# Nanobody substitutions against a bacterial Imm33-like domain

The site on this bacterial Imm33-like domain-containing protein posed a problem of mixed chemistry. Its strands and loops displayed aromatic and aliphatic side chains among charged ones, so a binder had to cover nonpolar surface while accommodating groups that are costly to strip of water.

Target sequence: MADDPAALRTQQEALCARHGLQAVEPEEMVAVAMSTLGRMPIYGTRIALSEGDNVSWFFHCGEYSDADDFYQPLHAAHLSTYLPSVLPYLRLPPGARFIIDAAGYEDIWMA

Starting nanobody sequence: QVQLQESGGGLVQPGGSLRLSCAASGFPVSTYLMYWVRQAPGEGREWVSVILSKGGVTYYADSVKGRFTIARDNVKNTLYLLMDSLKSDDTAVYYCAAESRSSRMKGVPDHWGQGTQVTVSS

Modelled complex:
């Protein structure tokens, strides 16, 4: 389960290796559209950090909204509670994009 | 140049059916995420359905699930929305939208059609 940090890191690094990518440490904070949890598919975007920023990962489920408060900051450690399915992808480097669902769909690429 | 053109809208009575079409050019519909999005008068945009690029996996908004079907025809390069059991609440302009692999944010379409009006009125 996601309770073993060493096992999770190994999984994350293996995913990166399978795609020929160098694993990059995630920031302490991520952005999650909390109002969309429970919907499908799940979208992940990792942007390059600008100077002074501390969030590169953006996640939402199902429908996107332009609302100013669509994304909320979340400590990455809390992803195991709120959105555990994204955990294997966290070490994909900036530029990463993915789409996943609960039935095994997986599309990963670098943009 | 990516272009999307919707058609098939019109006036229909409650309980009726319509099929919307979206002719795509400049890209294969099989390689992009394809969406239907609607906007009722005075409302924000509401995502209706998405068909994913791999394997034809589909998702629907709760408000339309079981009544609407998204499909694509890769030979005709066309996206469809089959709408059954239409209700007055379905009255809106319906847009075809596409998300390229180079889009800034996944789950956010970067190409939009002009829209086609669907009016459900008794």
């Amino acid at each position: 389960m996601a309770d073993d940090p060493a096992a999770l890191r190994t999984q994350q690094e293996a995913l990166c290796a399978r795609h020929g990518l160098q694993a990059v440490e995630p920031e302490e904070m991520v952005a999650v559209a909390m109002s969309t949890l429970g919907r499908m598919p799940i979208y992940g975007t990792r942007i390059a950090l600008s100077e002074g920023d501390n969030v590169s990962w953006f996640f939402h489920c199902g429908e996107y909204s332009d609302a100013d408060d669509f994304y909320q900051p979340l400590h990455a450690a809390h992803l195991s509670t709120y959105l555990p399915s994204v955990l294997p992808y966290l070490r994909l480097p900036p530029g990463a994009r993915f789409i996943i669902d609960a039935a095994g769909y997986e599309d990963i690429w670098m943009a | 140049q990516v272009q999307l053109q919707e058609s098939g809208g019109g006036l229909v009575q409650p309980g009726g059916s319509l099929r919307l079409s979206c002719a795509a050019s400049g890209f294969p519909v099989s390689t992009y995420l394809m969406y239907w999005v609607r906007q009722a008068p005075g409302e924000g945009r509401e995502w209706v359905s998405v068909i994913l690029s791999k394997g034809g996996v589909t998702y629907y908004a709760d408000s339309v699930k079981g009544r609407f079907t998204i499909a694509r025809d890769n030979v005709k390069n066309t996206l469809y929305l089959l709408m059954d059991s239409l209700k007055s609440d379905d009255t809106a302009v319906y847009y075809c939208a596409a998300e390229s692999r180079s889009s800034r944010m996944k789950g956010v379409p970067d190409h939009w059609g002009q829209g086609t009006q669907v009016t459900v009125s008794s």

All structures and binding changes described here were computed by modeling each variant's interface, and none was measured. Residues are numbered sequentially along each chain, without an antibody numbering scheme.

In the starting complex, the binder's CDR2 lay against target Met40, Pro41 and the stretch from Ile99 to Asp107. CDR3 reached across strands bearing target Tyr43, Thr45, Phe58, Arg97 and Trp109, while CDR1 met target Ile99 and framework residue Trp47 met target Glu63. Each candidate carried a single substitution in the running best, initially the starting design.

## CDR3 beside target Phe58

Met105Phe was predicted to be a wash. The binder's methionine had rested against target Thr45 and Phe58, and phenylalanine kept those contacts while extending to target Ile47. Elsewhere, binder Leu52 lost contact with target Pro41. This patch apparently accepted either a flexible or an aromatic hydrophobic side chain, and methionine was retained.

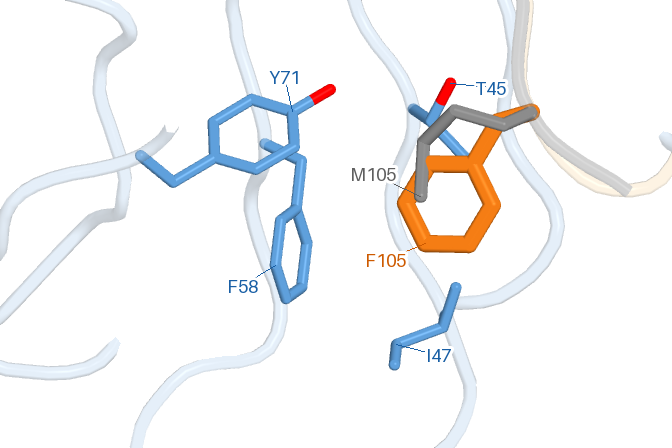
Binder Met105Phe, with the old side chain in gray, the new one in orange, and target Thr45, Ile47, Phe58 and Tyr71 in blue. Each close-up shows one of several predicted models, with close polar atoms joined by dashes; the description keeps to bonds found in a majority of the models.

## CDR2 along the target's loops and adjoining strand

Per the model, Tyr59Glu probably lowered affinity for the target sharply. The binder's tyrosine had lain against target Met40, Pro41 and Asp101 and formed a hydrogen bond with the aspartate. The glutamate candidate could not be placed reliably, so its contacts were unknown. Removing the ring and bringing a negative charge toward an acid were both plausible penalties.

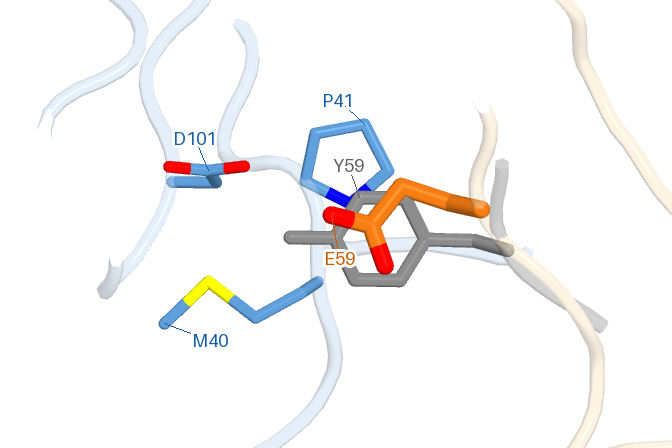
Binder Tyr59Glu beside target Met40, Pro41 and Asp101.

Modeling suggested that Tyr59Gln, versus the running best, greatly loosened binding. Again, no dependable arrangement of the complex emerged. Glutamine is neutral and can donate a hydrogen bond, so charge repulsion alone could not explain the losses at this position. The tyrosine ring's fit against target Met40 and Pro41 probably mattered as well.

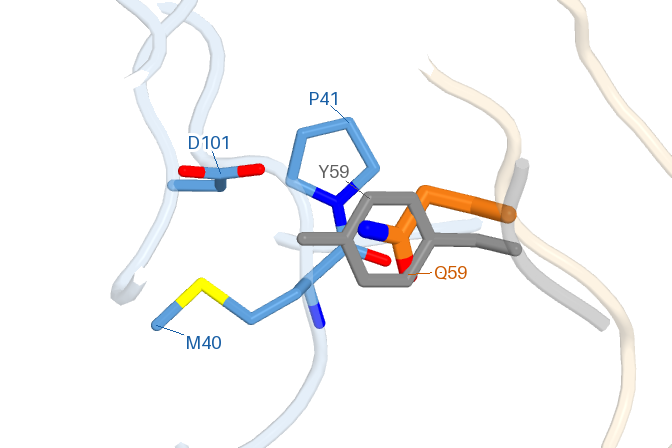
Binder Tyr59Gln with target Met40, Pro41 and Asp101.

With Tyr59Asp installed, the nanobody was expected to be a far inferior binder. Its position on the target was likewise uncertain. Short and acidic, aspartate offered neither tyrosine's broad nonpolar face nor a hydrogen bond donor for target Asp101, which may explain the result. Tyr59 stayed in the binder.

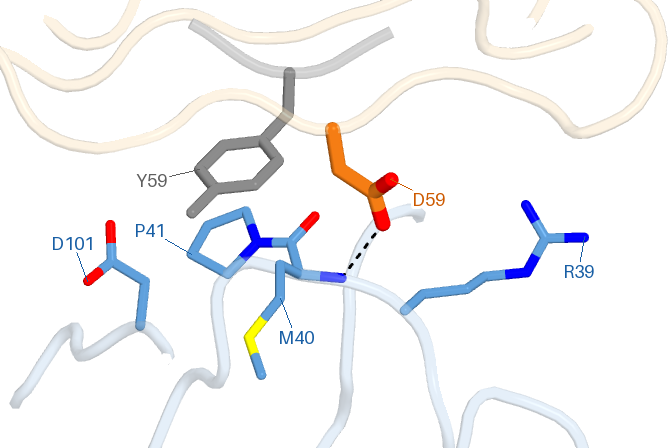
Binder Tyr59Asp near target Arg39, Met40, Pro41 and Asp101.

The computation for Lys54Arg gave essentially unaltered binding. The binder's lysine had contacted target Tyr105 and Asp107, bonded to Tyr105 through its own backbone, and hydrogen-bonded to the backbone of target Glu106. Arginine preserved all of this and added a salt bridge to Asp107. The ion pair brought no evident benefit, perhaps because water competed for it, and lysine was kept.

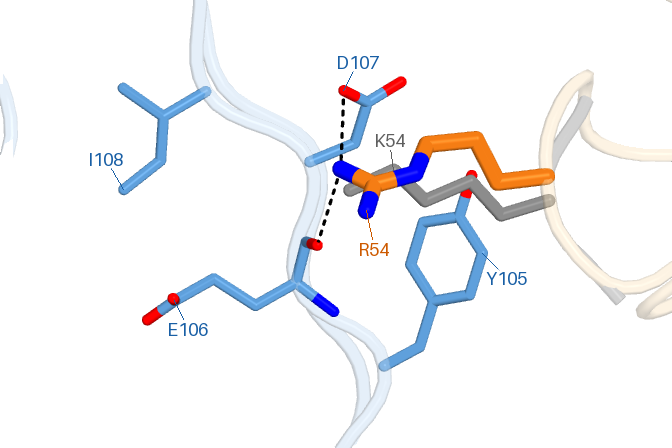
Binder Lys54Arg alongside target Tyr105, Glu106, Asp107 and Ile108.

## CDR1 and CDR3 over the target's strands

Leu33Asn, in CDR1, registered as a predicted improvement on the running best. Leucine had sat against target Ile99, which asparagine only grazed. Nearby, binder Tyr35 gained a hydrogen bond to target Tyr43. In CDR2, Leu52 lost contact with target Pro41, Ser53 lost its hydrogen bond to target Asp107, and Lys54 no longer leaned on target Tyr105. The benefit may have been indirect, with the smaller, polar residue letting the binder settle so that Tyr35 could engage. Asn33 was carried forward.

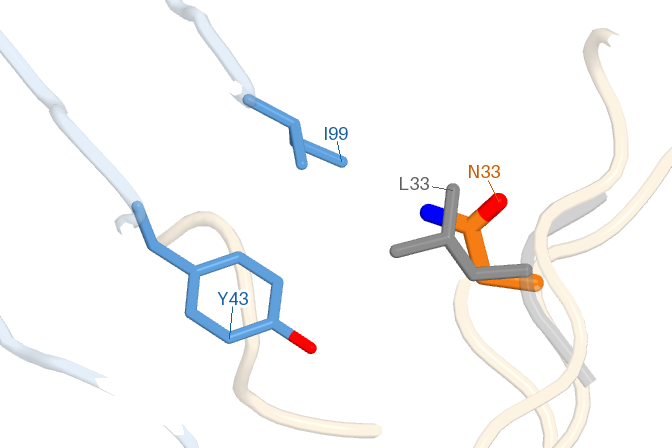
Binder Leu33Asn with target Tyr43 and Ile99.

Arg101Ile, in CDR3, was likely neutral according to the model. The binder's arginine had formed a salt bridge with target Asp107 and a backbone hydrogen bond with target Trp109, besides lying against that tryptophan. Isoleucine kept only the nonpolar contact. Binder Lys54 took up a salt bridge to Asp107, which may have offset the losses. The running best kept its arginine.

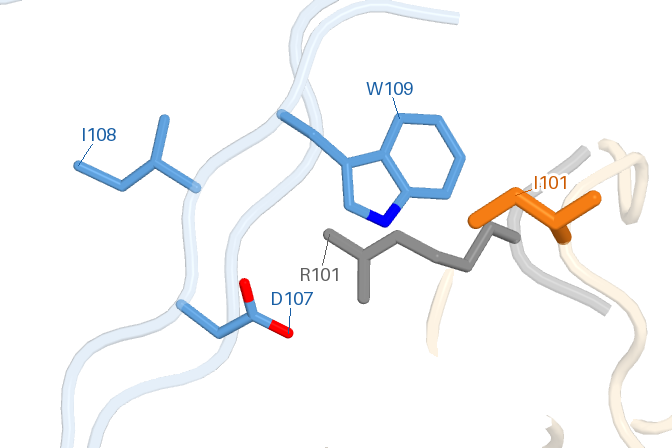
Binder Arg101Ile beside target Asp107, Ile108 and Trp109.

## CDR2 facing target Asp101 and Tyr105

Per the model, Val57Arg probably boosted affinity for the target. Valine had contacted only target Tyr105. Arginine maintained that contact and also reached target Asp101 to form a salt bridge. Its long chain and positive tip appeared well matched to a loop presenting an aromatic ring near an acid. The Leu33Asn/Val57Arg design became the running best.

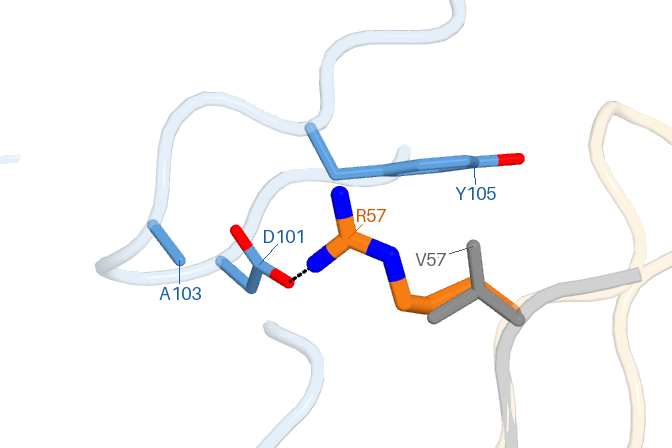
Binder Val57Arg with target Asp101, Ala103 and Tyr105.

The modeled complex suggested that Arg57Thr loosened binding relative to that design. Threonine, similar in shape to the original valine, still met target Tyr105 but could not form the salt bridge to target Asp101. Since every residue tried here touched the tyrosine, arginine's advantage most likely lay in its reach and charge. Binder Arg57 was retained.

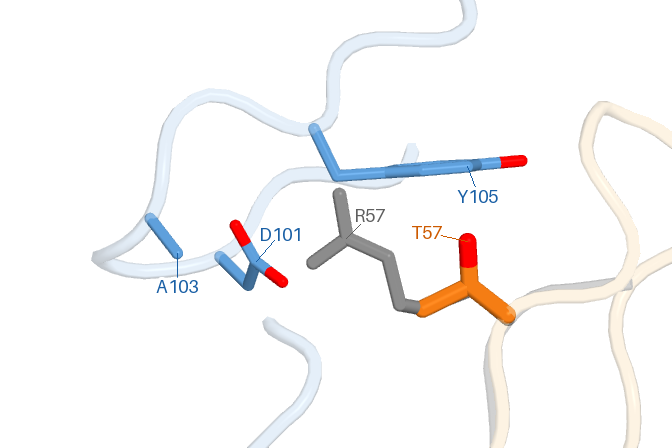
Binder Arg57Thr facing target Asp101, Ala103 and Tyr105.

## The surface around target Tyr43 and Arg97

With Tyr35Gly installed in CDR1, the nanobody was predicted to be a much poorer binder. The hydrogen bond to target Tyr43 disappeared, and glycine made no lasting contact in its place. CDR3 also changed: Arg104 lost its backbone hydrogen bond to target Arg97, and Met105 left target Thr45 and Phe58 for Tyr43. Binder Lys54 again leaned on target Tyr105, but this did not compensate. Tyr35, which was kept, appeared both to engage the target and to support CDR3.

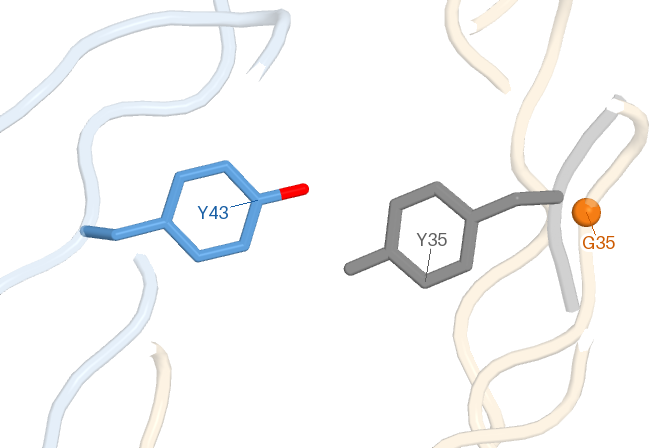
Binder Tyr35Gly opposite target Tyr43.

Arg104Tyr, in CDR3, was likely a wash in the modeled comparison. The binder's arginine had bonded to target Arg97 through its own backbone, an interaction that tyrosine preserved. The ring added contact with target Ile47 without an evident gain, suggesting that the side chain mattered little here. The substitution was not adopted.

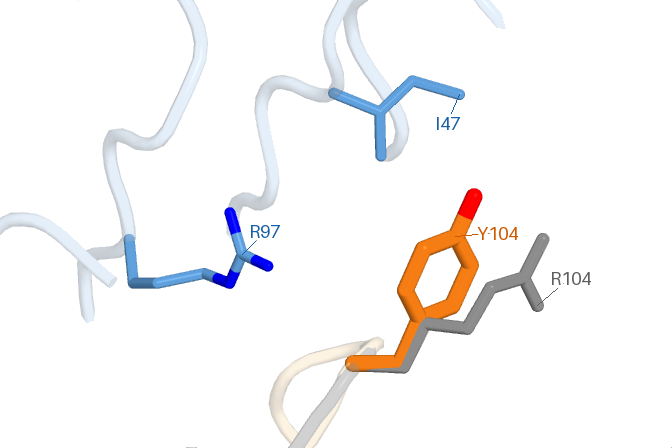
Binder Arg104Tyr near target Ile47 and Arg97.

According to the model, Val50Phe in CDR2 probably lowered affinity by a wide margin. Valine had only brushed target Pro41 and Tyr43, whereas phenylalanine pressed against them, and binder Trp47 lost a contact it had been making with target Gly62. These changes did not by themselves explain so large a loss. The ring may have been too bulky for the space, disturbing the fit of its neighbors. Valine remained.

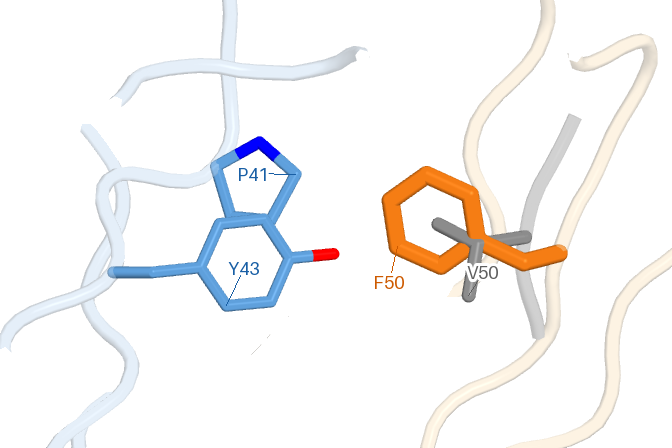
Binder Val50Phe beside target Pro41 and Tyr43.

The modeled complex indicated that Ser103Gln in CDR3 weakened binding relative to the running best. Serine and glutamine each made only glancing contact with target Arg97, and binder Trp47 gained a backbone hydrogen bond to target Glu63. The contacts offered no explanation for the decline, and serine was kept.

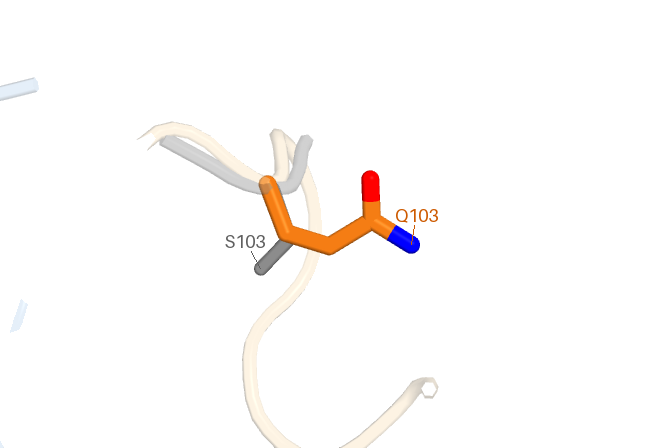
Binder Ser103Gln, with no target residue close enough to be drawn.

With Lys106Gln installed in CDR3, the nanobody was expected to be a superior binder. Like lysine, glutamine nestled among target Tyr43, Arg97 and Trp109 and made a backbone hydrogen bond to target Thr45. The binder's backbone bond to target Arg97 shifted from Arg104 to Ser103. A reasonable inference was that glutamine filled the same space without holding a positive charge beside the target's arginine. Leu33Asn/Val57Arg/Lys106Gln became the running best.

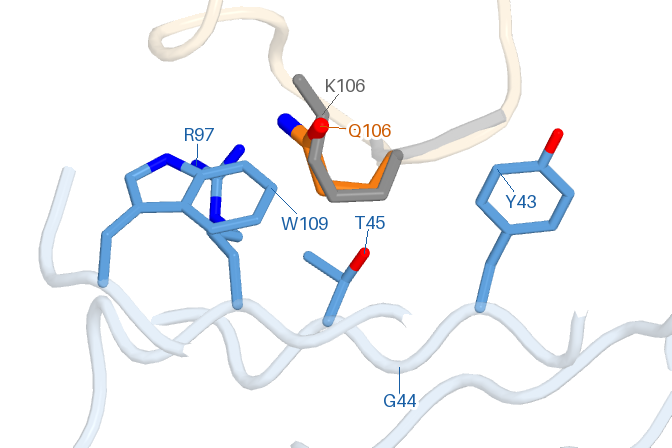
Binder Lys106Gln among target Tyr43, Gly44, Thr45, Arg97 and Trp109.

## The CDR1 and CDR2 face

Far weaker binding was computed for Tyr59Arg. Arginine retained contact with target Met40 but lost the tyrosine's contacts with target Pro41 and Asp101, including the hydrogen bond. Despite its complementary charge, it formed no salt bridge with that aspartate, which was already paired with binder Arg57. With acidic, neutral and basic replacements all faring badly, the position seemed to depend on tyrosine's ring and the placement of its hydroxyl. Tyrosine was again retained.

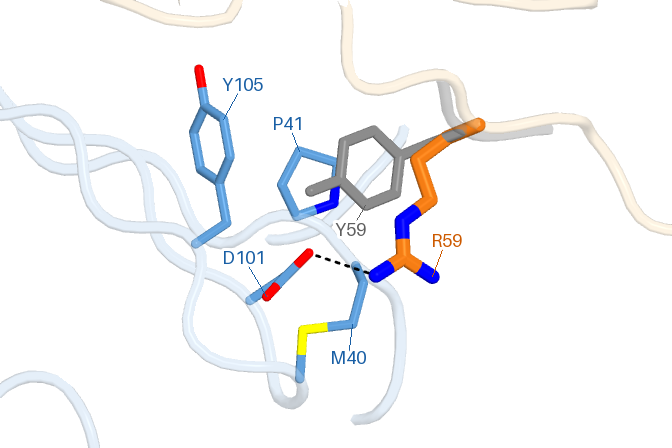
Binder Tyr59Arg with target Met40, Pro41, Asp101 and Tyr105.

Asn33Phe registered no predicted change from the running best. Where asparagine had skimmed target Ile99, phenylalanine lay against it and target Trp109, but binder Tyr35 lost its hydrogen bond to target Tyr43. Binder Trp47 and Arg104 gained backbone hydrogen bonds to target Glu63 and Arg97, respectively, while binder Gln106 exchanged its bond to target Thr45 for one to the backbone of target Gly44. The gains and losses may have canceled. Asparagine stayed, and it was the only residue tried here with which the Tyr35 bond appeared.

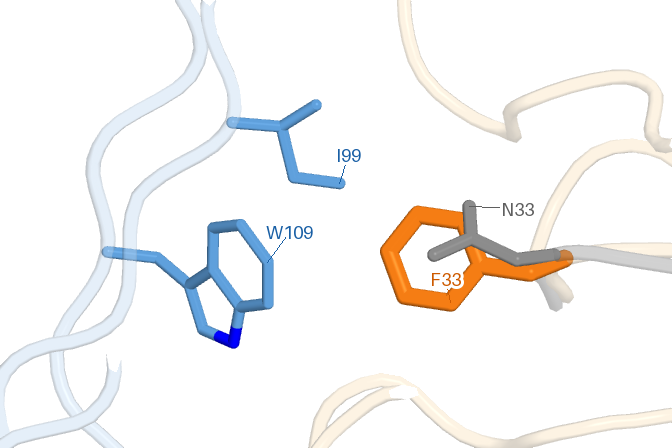
Binder Asn33Phe beside target Ile99 and Trp109.

Lys54His was predicted to make little difference. Histidine preserved the backbone hydrogen bond to target Tyr105 and the contact with target Asp107. It also settled against Tyr105, while giving up lysine's bond to the backbone of target Glu106. As with arginine, the tolerance may have reflected a main-chain interaction that different side chains could support. Lysine was kept.

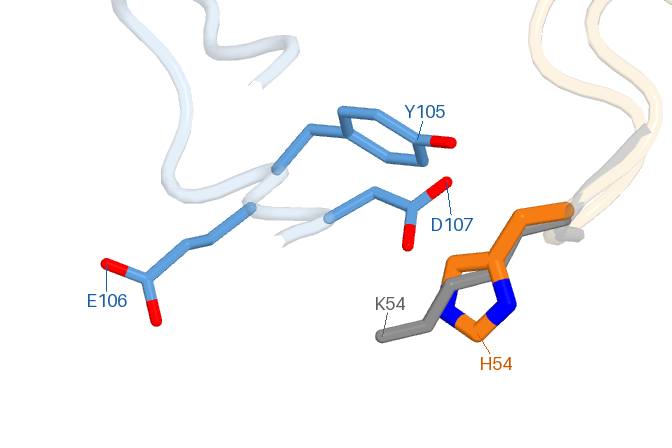
Binder Lys54His alongside target Tyr105, Glu106 and Asp107.

## The CDR3 rim near target Arg97

Per the model, Arg104His probably did not alter affinity. Both side chains lay at the margin of contact with target Thr45, Ile47 and Arg97. Binder Met105 lost a contact it had by then acquired with target Tyr71, at no evident cost. The result agreed with the tyrosine candidate in suggesting a peripheral side chain, and the running best was unchanged.

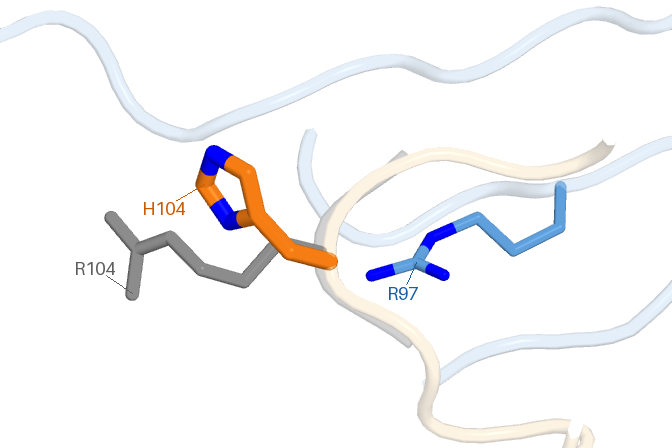
Binder Arg104His near target Arg97.

## The whole interface

The best design overall was Leu33Asn/Val57Arg/Lys106Gln. It was predicted to bind far better than the starting nanobody, and its interface was modeled with confidence.

Final nanobody sequence: QVQLQESGGGLVQPGGSLRLSCAASGFPVSTYNMYWVRQAPGEGREWVSVILSKGGRTYYADSVKGRFTIARDNVKNTLYLLMDSLKSDDTAVYYCAAESRSSRMQGVPDHWGQGTQVTVSS

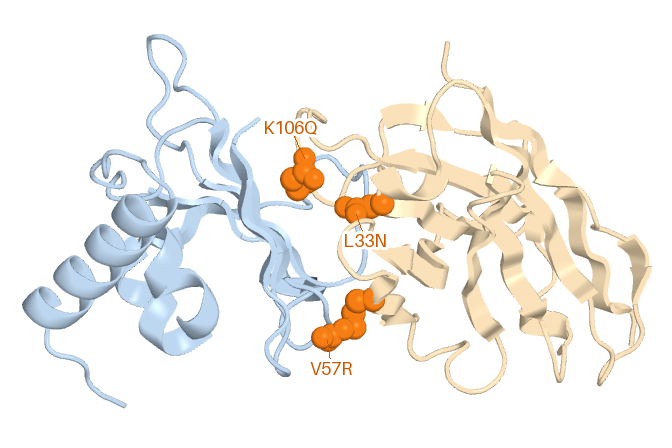
The final complex, with the target in pale blue, the binder in pale orange and the side chains that differ from the start as orange spheres.

The predictions favored a binder anchored by tyrosines: Tyr59 covering target Met40 and Pro41 while bonding to target Asp101, and Tyr35 bonding to target Tyr43. They also favored matching the local charge, with a long, positive Arg57 reaching target Asp101 and a neutral Gln106 among target Tyr43, Arg97 and Trp109. At binder position 33, asparagine was preferred to leucine, although phenylalanine later matched it through different contacts.

Other binder positions allowed some latitude. Methionine or phenylalanine served at 105, arginine or isoleucine at 101, and every residue tried at 54 and 104 was tolerated. The predictions weighed most heavily against the tested replacements of either anchoring tyrosine and against a bulky ring at binder position 50. They also disfavored a short side chain at 57 and glutamine in place of serine at 103. Added contact alone was a poor guide to predicted binding on this target, where the favored side chains appeared to be those that suited the neighboring charges and left the binder's tyrosines engaged.